Scientist: The binder covers a surface made largely of loops on subunit D of bacterial 1,2-phenylacetyl-CoA epoxidase.

The target is: MDDLTRISEPGAETPAEPQASEPAASTDLRERVIEVLRTCYDPEIPVNIYDLGLIYDIEITAEGAVTVRMTLTAPGCPVAFSLPAEVEAKLRGVEGVTDARVELVWDPPWTPDRMSETARLQLGWW

The starting 68-residue minibinder is: PPYYYYYYYYYFRLLRRIIRYYRREIRSRRGRRELIRVIEELLRENPHPSRFFRIMLEYMLERLRRLQ

Modelled complex:
């Protein structure tokens, strides 16, 4: 009788939390949501939708339900059929997200002033 | 698809060149007048550019006209 399948596999114990008073769950979740948004791209521009300034609002409930309000660079963009669904699908794969919804909004209209410093540097726009 | 990709990439590269020129020439009144003429001509010469290209050029033109 050989028990060499022993418990040596999961060496990770419950991680010791150095500071137990941090309300990290919602802050960490927001950061994870933002990182996913940085993986989503407009097909016309090699700049992610978060840095392009297409995200107008991110709401996250205590239960982990995420609502993202976003726009597109112009009305009538063909990507209006696919980009919101791509964002929703990616957000649903984030640890701690229980539901994800994208709402397209058109007001205010997007302008280049909404681009992040990162996006401006990628375009050479200061 | 490769054909769609290089169409958008062409206008993206052209936009970056124009942005660089804009940033250099916007500093003077003479440069701003020249920029307006160049941008207006580019918009006339490119009636069907990528949407982002059109938006950026129209934005630059509006800012230039305000500075006159």
């Amino acid at each position: 009788m050989d028990d060499l399948t022993r418990i040596s596999e999961p060496g990770a114990e419950t991680p010791a939390e150095p500071q137990a008073s941090e309300p990290a769950a919602s802050t960490d979740l927001r950061e994870r949501v933002i990182e996913v948004l940085r993986t989503c791209y407009d097909p016309e521009i090699p700049v992610n939708i978060y840095d392009l300034g297409l995200i107008y609002d991110i709401e996250i409930t205590a239960e982990g339900a995420v609502t993202v309000r976003m726009t597109l660079t112009a009305p009538g963009c063909p990507v209006a059929f696919s980009l919101p669904a791509e964002v929703e699908a990616k957000l649903r794969g984030v640890e701690g997200v229980t539901d994800a919804r994208v709402e397209l909004v058109w007001d205010p209209p997007w302008t280049p002033d909404r681009m992040s410093e990162t996006a401006r540097l990628q375009l050479g726009w200061w | 698809p490769p054909y769609y990709y290089y169409y958008y990439y062409y206008y993206f590269r052209l936009l970056r060149r124009i942005i660089r020129y804009y940033r250099r020439e916007i500093r003077s009144r003479r440069g701003r007048r020249e920029l307006i003429r160049v941008i207006e001509e580019l918009l006339r010469e490119n009636p069907h550019p990528s949407r982002f290209f059109r938006i950026m050029l129209e934005y630059m033109l509006e800012r230039l006209r305000r500075l006159q």

Colleague: All structures and outcomes here are computed, not measured. Each step is compared with the reference, the best design so far.

Scientist: How do Y8G, Y21E, I26A and M60L look for binding?

Colleague: Unremarkable: predicted binding is about unchanged, so the reference stays. In helix 1, glycine 8 only grazes target E44, where tyrosine packed, while positions 21 and 26 make no lasting contact. In helix 3, leucine 60 meets target W125 as methionine did.

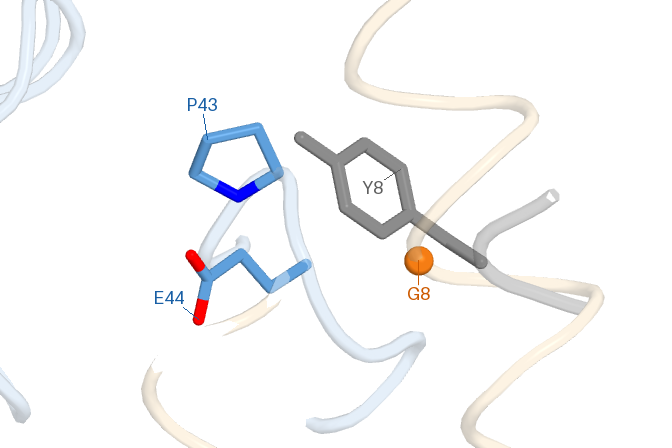
Y8G near target P43 and E44, with old side chains gray, new ones orange and target residues blue. The close-ups each come from a single predicted structure, whose polar contacts are dashed; the text follows the consensus of the predictions, so the two can differ.

Scientist: True or false: F12G, R16L and F52P weaken predicted binding.

Colleague: True, greatly, and no reliable pose emerges. Originally all three residues touch target L123, and both phenylalanines meet target I45. Removing the rings probably empties a hydrophobic core, and proline cannot donate a backbone hydrogen bond.

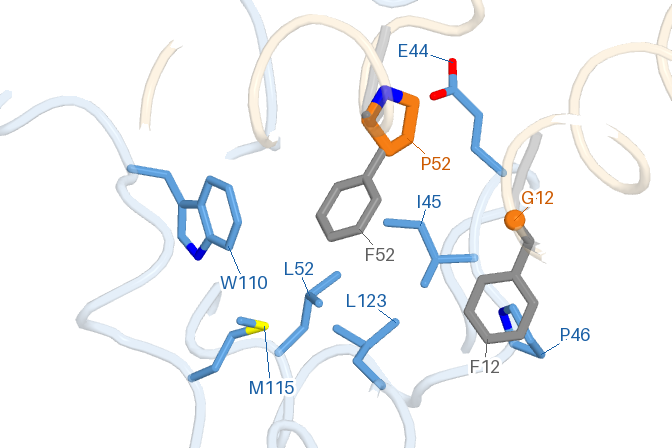
F52P and F12G laid onto the reference pose, near target I45, W110 and L123.

Scientist: Are Y22L, R51L and M56I a predicted improvement?

Colleague: No, a large setback, with no dependable pose. In the reference, R51 on helix 3 forms a salt bridge with target E44, which leucine cannot, while Y22 and M56 touch target W125. Any of the three could matter.

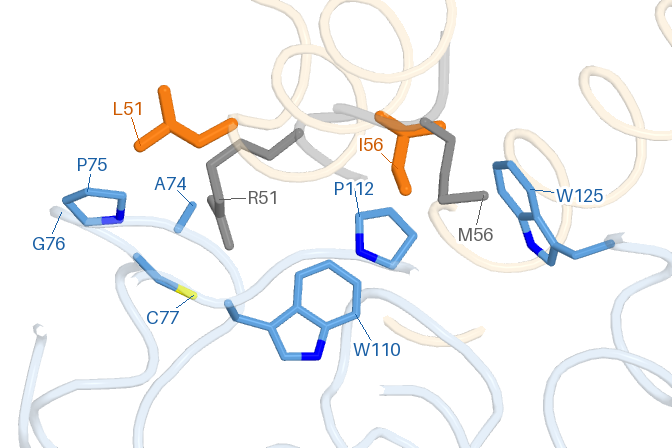
R51L and M56I near target A74, P112 and W125.

Scientist: How do F12D, I19W and R63K look?

Colleague: Poor; predicted binding deteriorates and the pose is uncertain. Aspartate may bring charge against target I45 and L123, and tryptophan may crowd target G124 and W125, where helix 1's I19 fits. Binder R63 has no stable contact to lose.

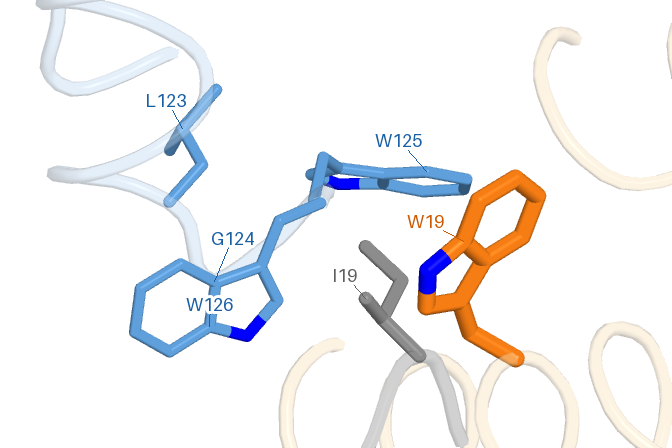
I19W near target L123, G124, W125 and W126.

Scientist: True or false: R16V, R23G and F52R give a weaker binder.

Colleague: True, much weaker in the prediction, with no trustworthy pose. The helix 1 arginines originally lie against target L123 and W126. Binder F52 sits among target I45, L52, W110 and L123, probably too greasy a place for arginine.

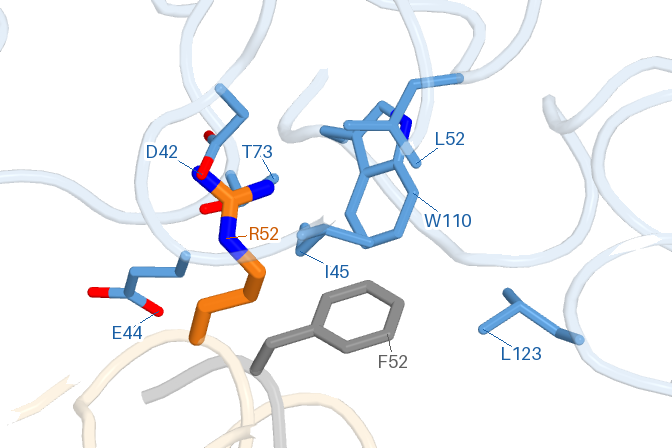
F52R laid onto the reference pose, near target I45, L52 and W110.

Scientist: Do I19A, I55Q, M56I and Y59N improve on the reference?

Colleague: No, they are predicted to be far worse, and the pose is unresolved. The original side chains cover target A74, P112 and W125, with Y59 hydrogen-bonding to target D113. Smaller, more polar or differently branched replacements plausibly undo that packing.

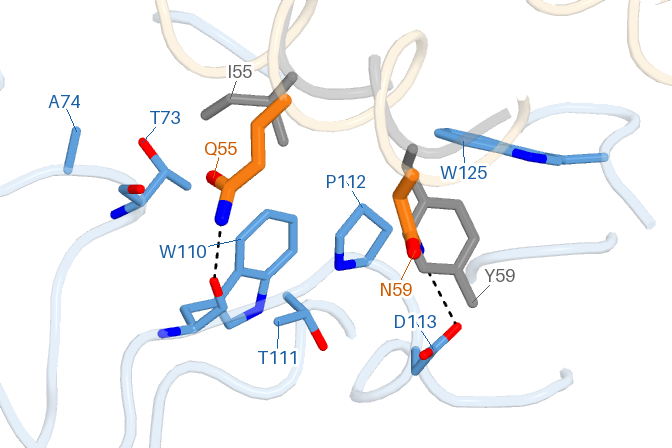
Y59N and I55Q near target A74, P112 and D113.

Scientist: How does F52K alone look?

Colleague: Very poor; predicted binding falls sharply, leaving no convincing pose. This isolates position 52 in helix 3: a flexible, charged lysine apparently cannot replace a ring in the target's hydrophobic pocket.

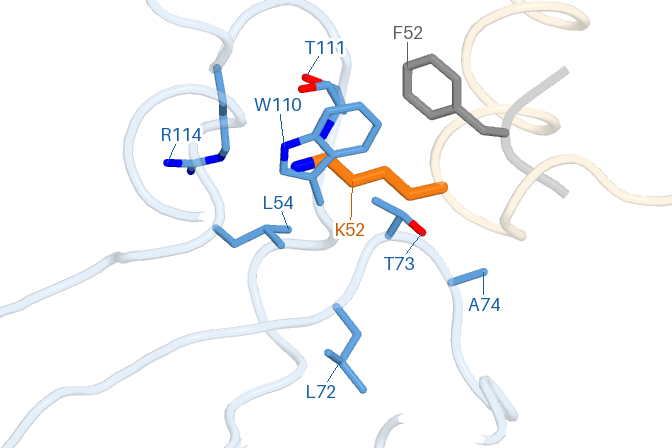
F52K laid onto the reference pose, near target T73, A74 and W110.

Scientist: True or false: Y5T, Y8A, S50N and M60L weaken binding.

Colleague: False, predicted binding strengthens, and this becomes the reference. Loop residue N50 hydrogen-bonds to the backbone of target E44, which serine only brushed. A8 and L60 preserve contact with target E44 and W125, and position 5 stays unengaged. Binder F12 trades target I45 for V47 and Q122, while F52 loses its backbone bond. The asparagine may help, but no edit is isolated.

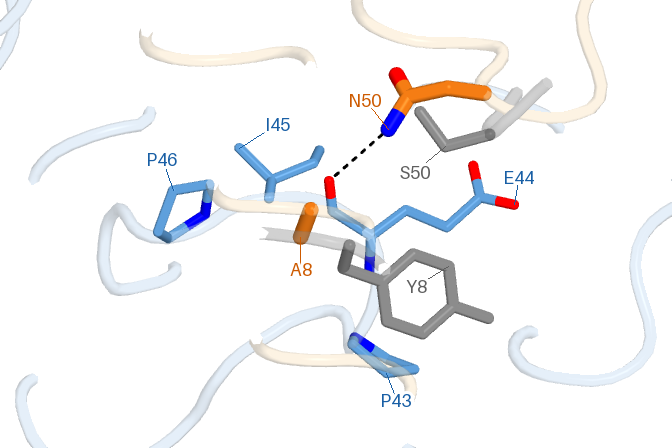
Y8A and S50N near target P43, E44, I45 and P46.

Scientist: Is Y4V predicted to be an improvement?

Colleague: Yes, a large one, and it is carried forward. In the N-terminal loop, tyrosine rested on target P43; valine instead meets target Y41 and P46. Binder P1 and Y3 now reach Y41 too, with Y3 hydrogen-bonding to its backbone. The smaller side chain seems to let the whole loop settle.

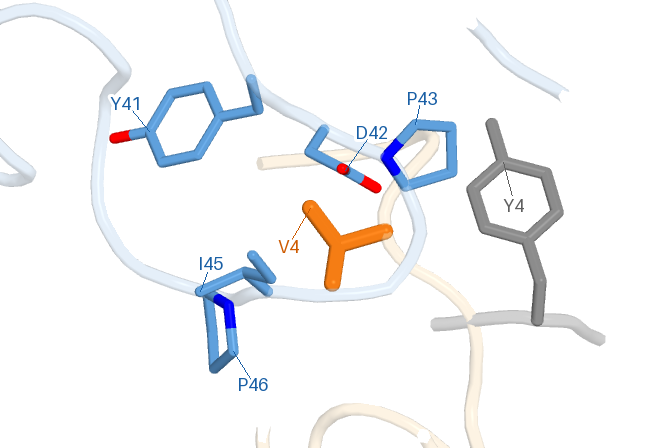
Y4V near target Y41, P43 and P46, with the old binder laid onto the new pose.

Scientist: How do A8W, F12Y and I55D look?

Colleague: Poor; modelled binding drops steeply, without a reliable pose. Tryptophan may crowd target E44, tyrosine adds a hydroxyl where F12 meets target P46, V47 and L123, and aspartate puts charge where I55 touches target T73 and P112.

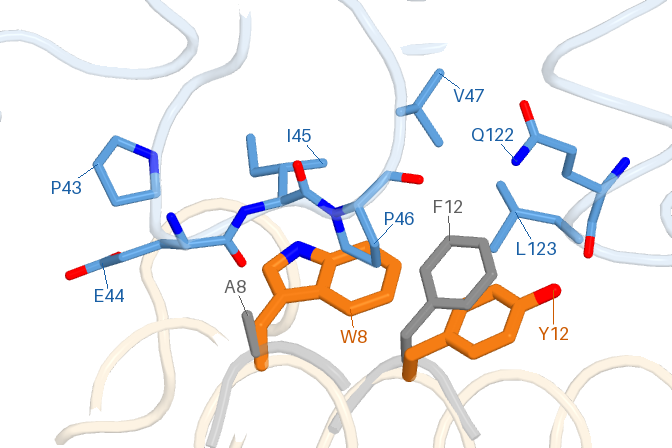
A8W and F12Y laid onto the reference pose, near target E44, P46 and L123.

Scientist: True or false: V4A, F12H, R51D and Y59I weaken binding.

Colleague: True, severely by prediction, and placement is uncertain. Alanine offers target Y41 less surface, histidine makes position 12 more polar, and isoleucine cannot keep tyrosine's hydrogen bond to target D113. R51 only skims target E44 here, but aspartate might repel it.

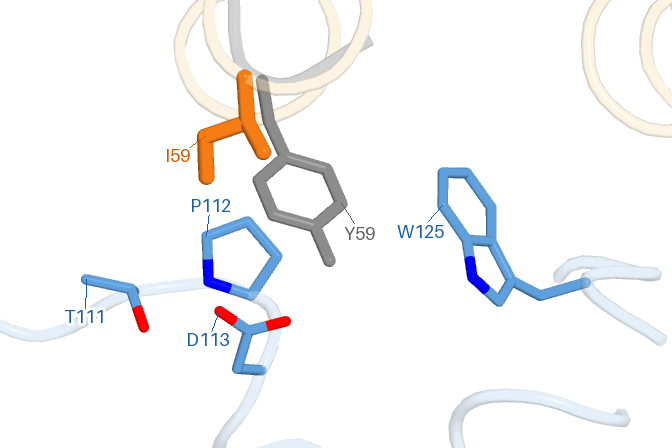
Y59I laid onto the reference pose, near target P112, D113 and W125.

Scientist: Do Y7Q, Y22V and L35T improve on the reference?

Colleague: Yes, a predicted improvement, and all three are kept. Position 7 in helix 1 and position 35 in helix 2 have no persistent contact, and V22 merely grazes target W126. Elsewhere, T5 gains a hydrogen bond to target P43's backbone and I19 gains target G124 and W126, while Y59 loses its bond to target D113. The edited residues' own contacts don't explain the gain.

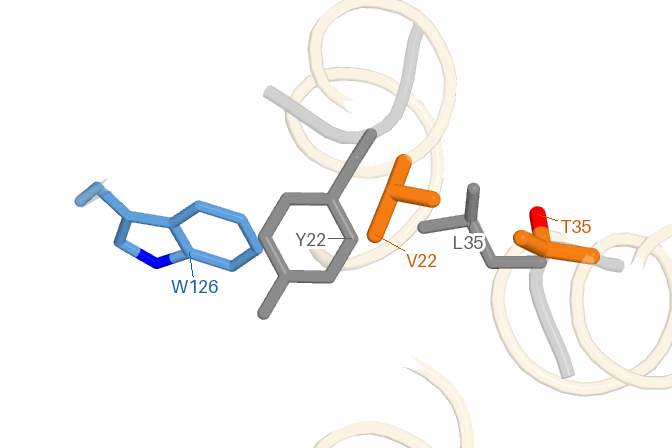
Y22V and L35T, with target W126.

Scientist: How do P1R, A8Q and R23P look?

Colleague: Very poor for predicted binding. Q8 adds a hydrogen bond to target P43's backbone, but R1 hardly reaches target Y41, where proline packed, and Y3 lets go of it. P23 still touches target W126 but loses arginine's bond to target G124's backbone, and may distort helix 1.

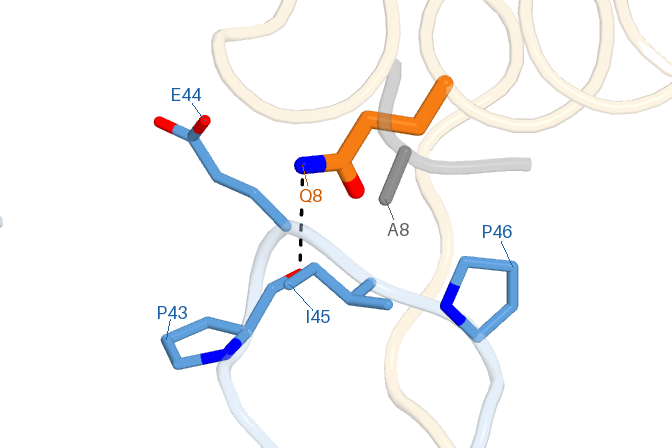
A8Q near target P43 and E44.

Scientist: True or false: Y3F, T5V, F12H and M56Y weaken binding.

Colleague: True, predicted binding is far weaker, with no dependable pose. The loop edits remove hydroxyls from residues that hydrogen-bond to target Y41, E86 and P43. Histidine may suit F12's nonpolar site poorly, and tyrosine may crowd methionine's place among target W110, P112 and W125.

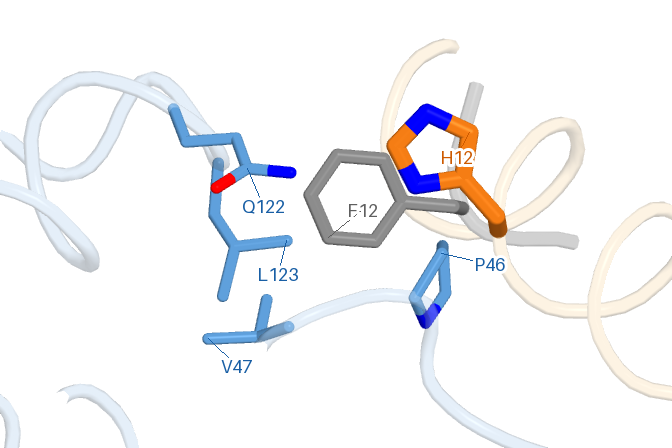
F12H near target P46, V47, Q122 and L123.

Scientist: Are P1W, A8H and M56Y a predicted improvement?

Colleague: No, a long way backward. H8 gains a hydrogen bond to target P43's backbone, and Y56 one to target W126's. However, position 56 leaves target W110 and W125, and binder positions 1, 3 and 4 all release target Y41. Those losses probably outweigh the new bonds.

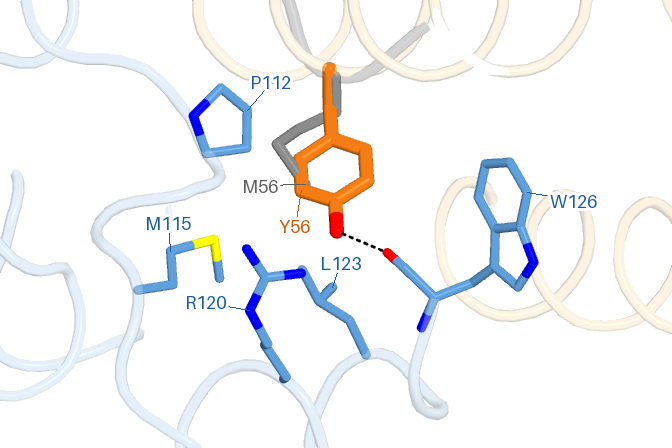
M56Y near target P112, M115 and W126, with the old binder laid onto the new pose.

Scientist: How do R23M, P49Y and R63F look?

Colleague: Poor; computed binding deteriorates greatly. M23 keeps touching target W126 but loses the bond to target G124's backbone. In helix 3, F63 gives up arginine's packing against target W125 and W126 and its bond to the latter's backbone. Loop position 49 loses only a faint touch on target E44, so the arginines are the likelier cause.

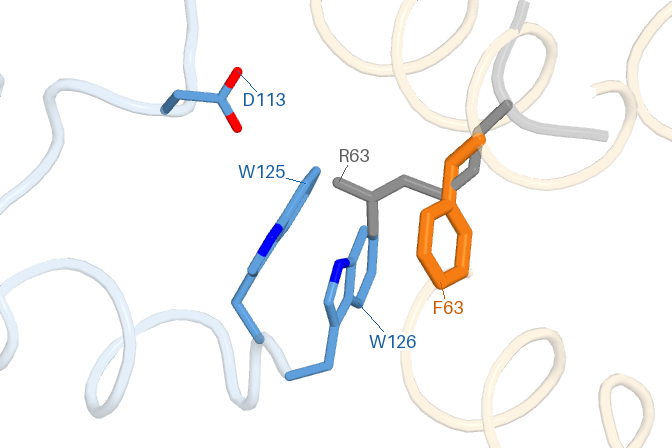
R63F near target D113, W125 and W126.

Scientist: Which design is best overall?

Colleague: The one carrying Y4V, Y5T, Y7Q, Y8A, Y22V, L35T, S50N and M60L. It is predicted to bind far better than the start, with a confidently modelled interface.

Its sequence is: PPYVTYQAYYYFRLLRRIIRYVRREIRSRRGRRETIRVIEELLRENPHPNRFFRIMLEYLLERLRRLQ

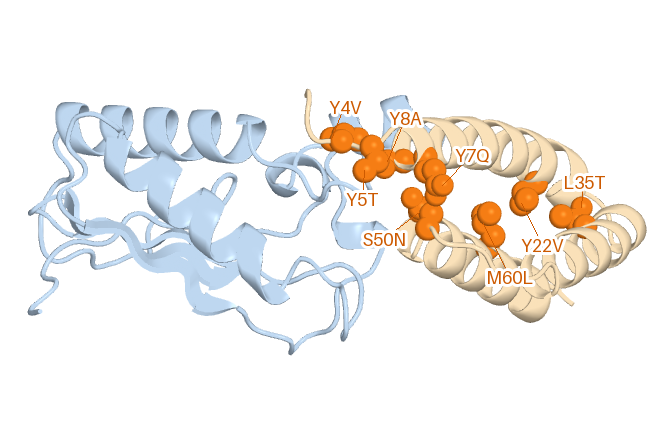
The final complex, with the target pale blue, the binder pale orange and side chains that differ from the start as orange spheres.

Scientist: What does this target want from a binder?

Colleague: The predictions favor a hydrophobic center: F52 among target I45, L52, W110 and L123, F12 against target P46 and L123, and I19, M56, Y59 and L60 covering the patch around target P112 and W125. They favor compact valine at position 4, with P1 and Y3 beside it on target Y41, and a small residue at 8. Around these, Y3, T5, N50, R23 and R63 supply hydrogen bonds to the target's backbone.

They disfavor lysine at 52 and, judging only from combined edits, polar replacements at 12, bulk at 8 or 56, and losing the arginines at 23 and 63. An added hydrogen bond is not expected to rescue a design whose N-terminal loop comes off target Y41.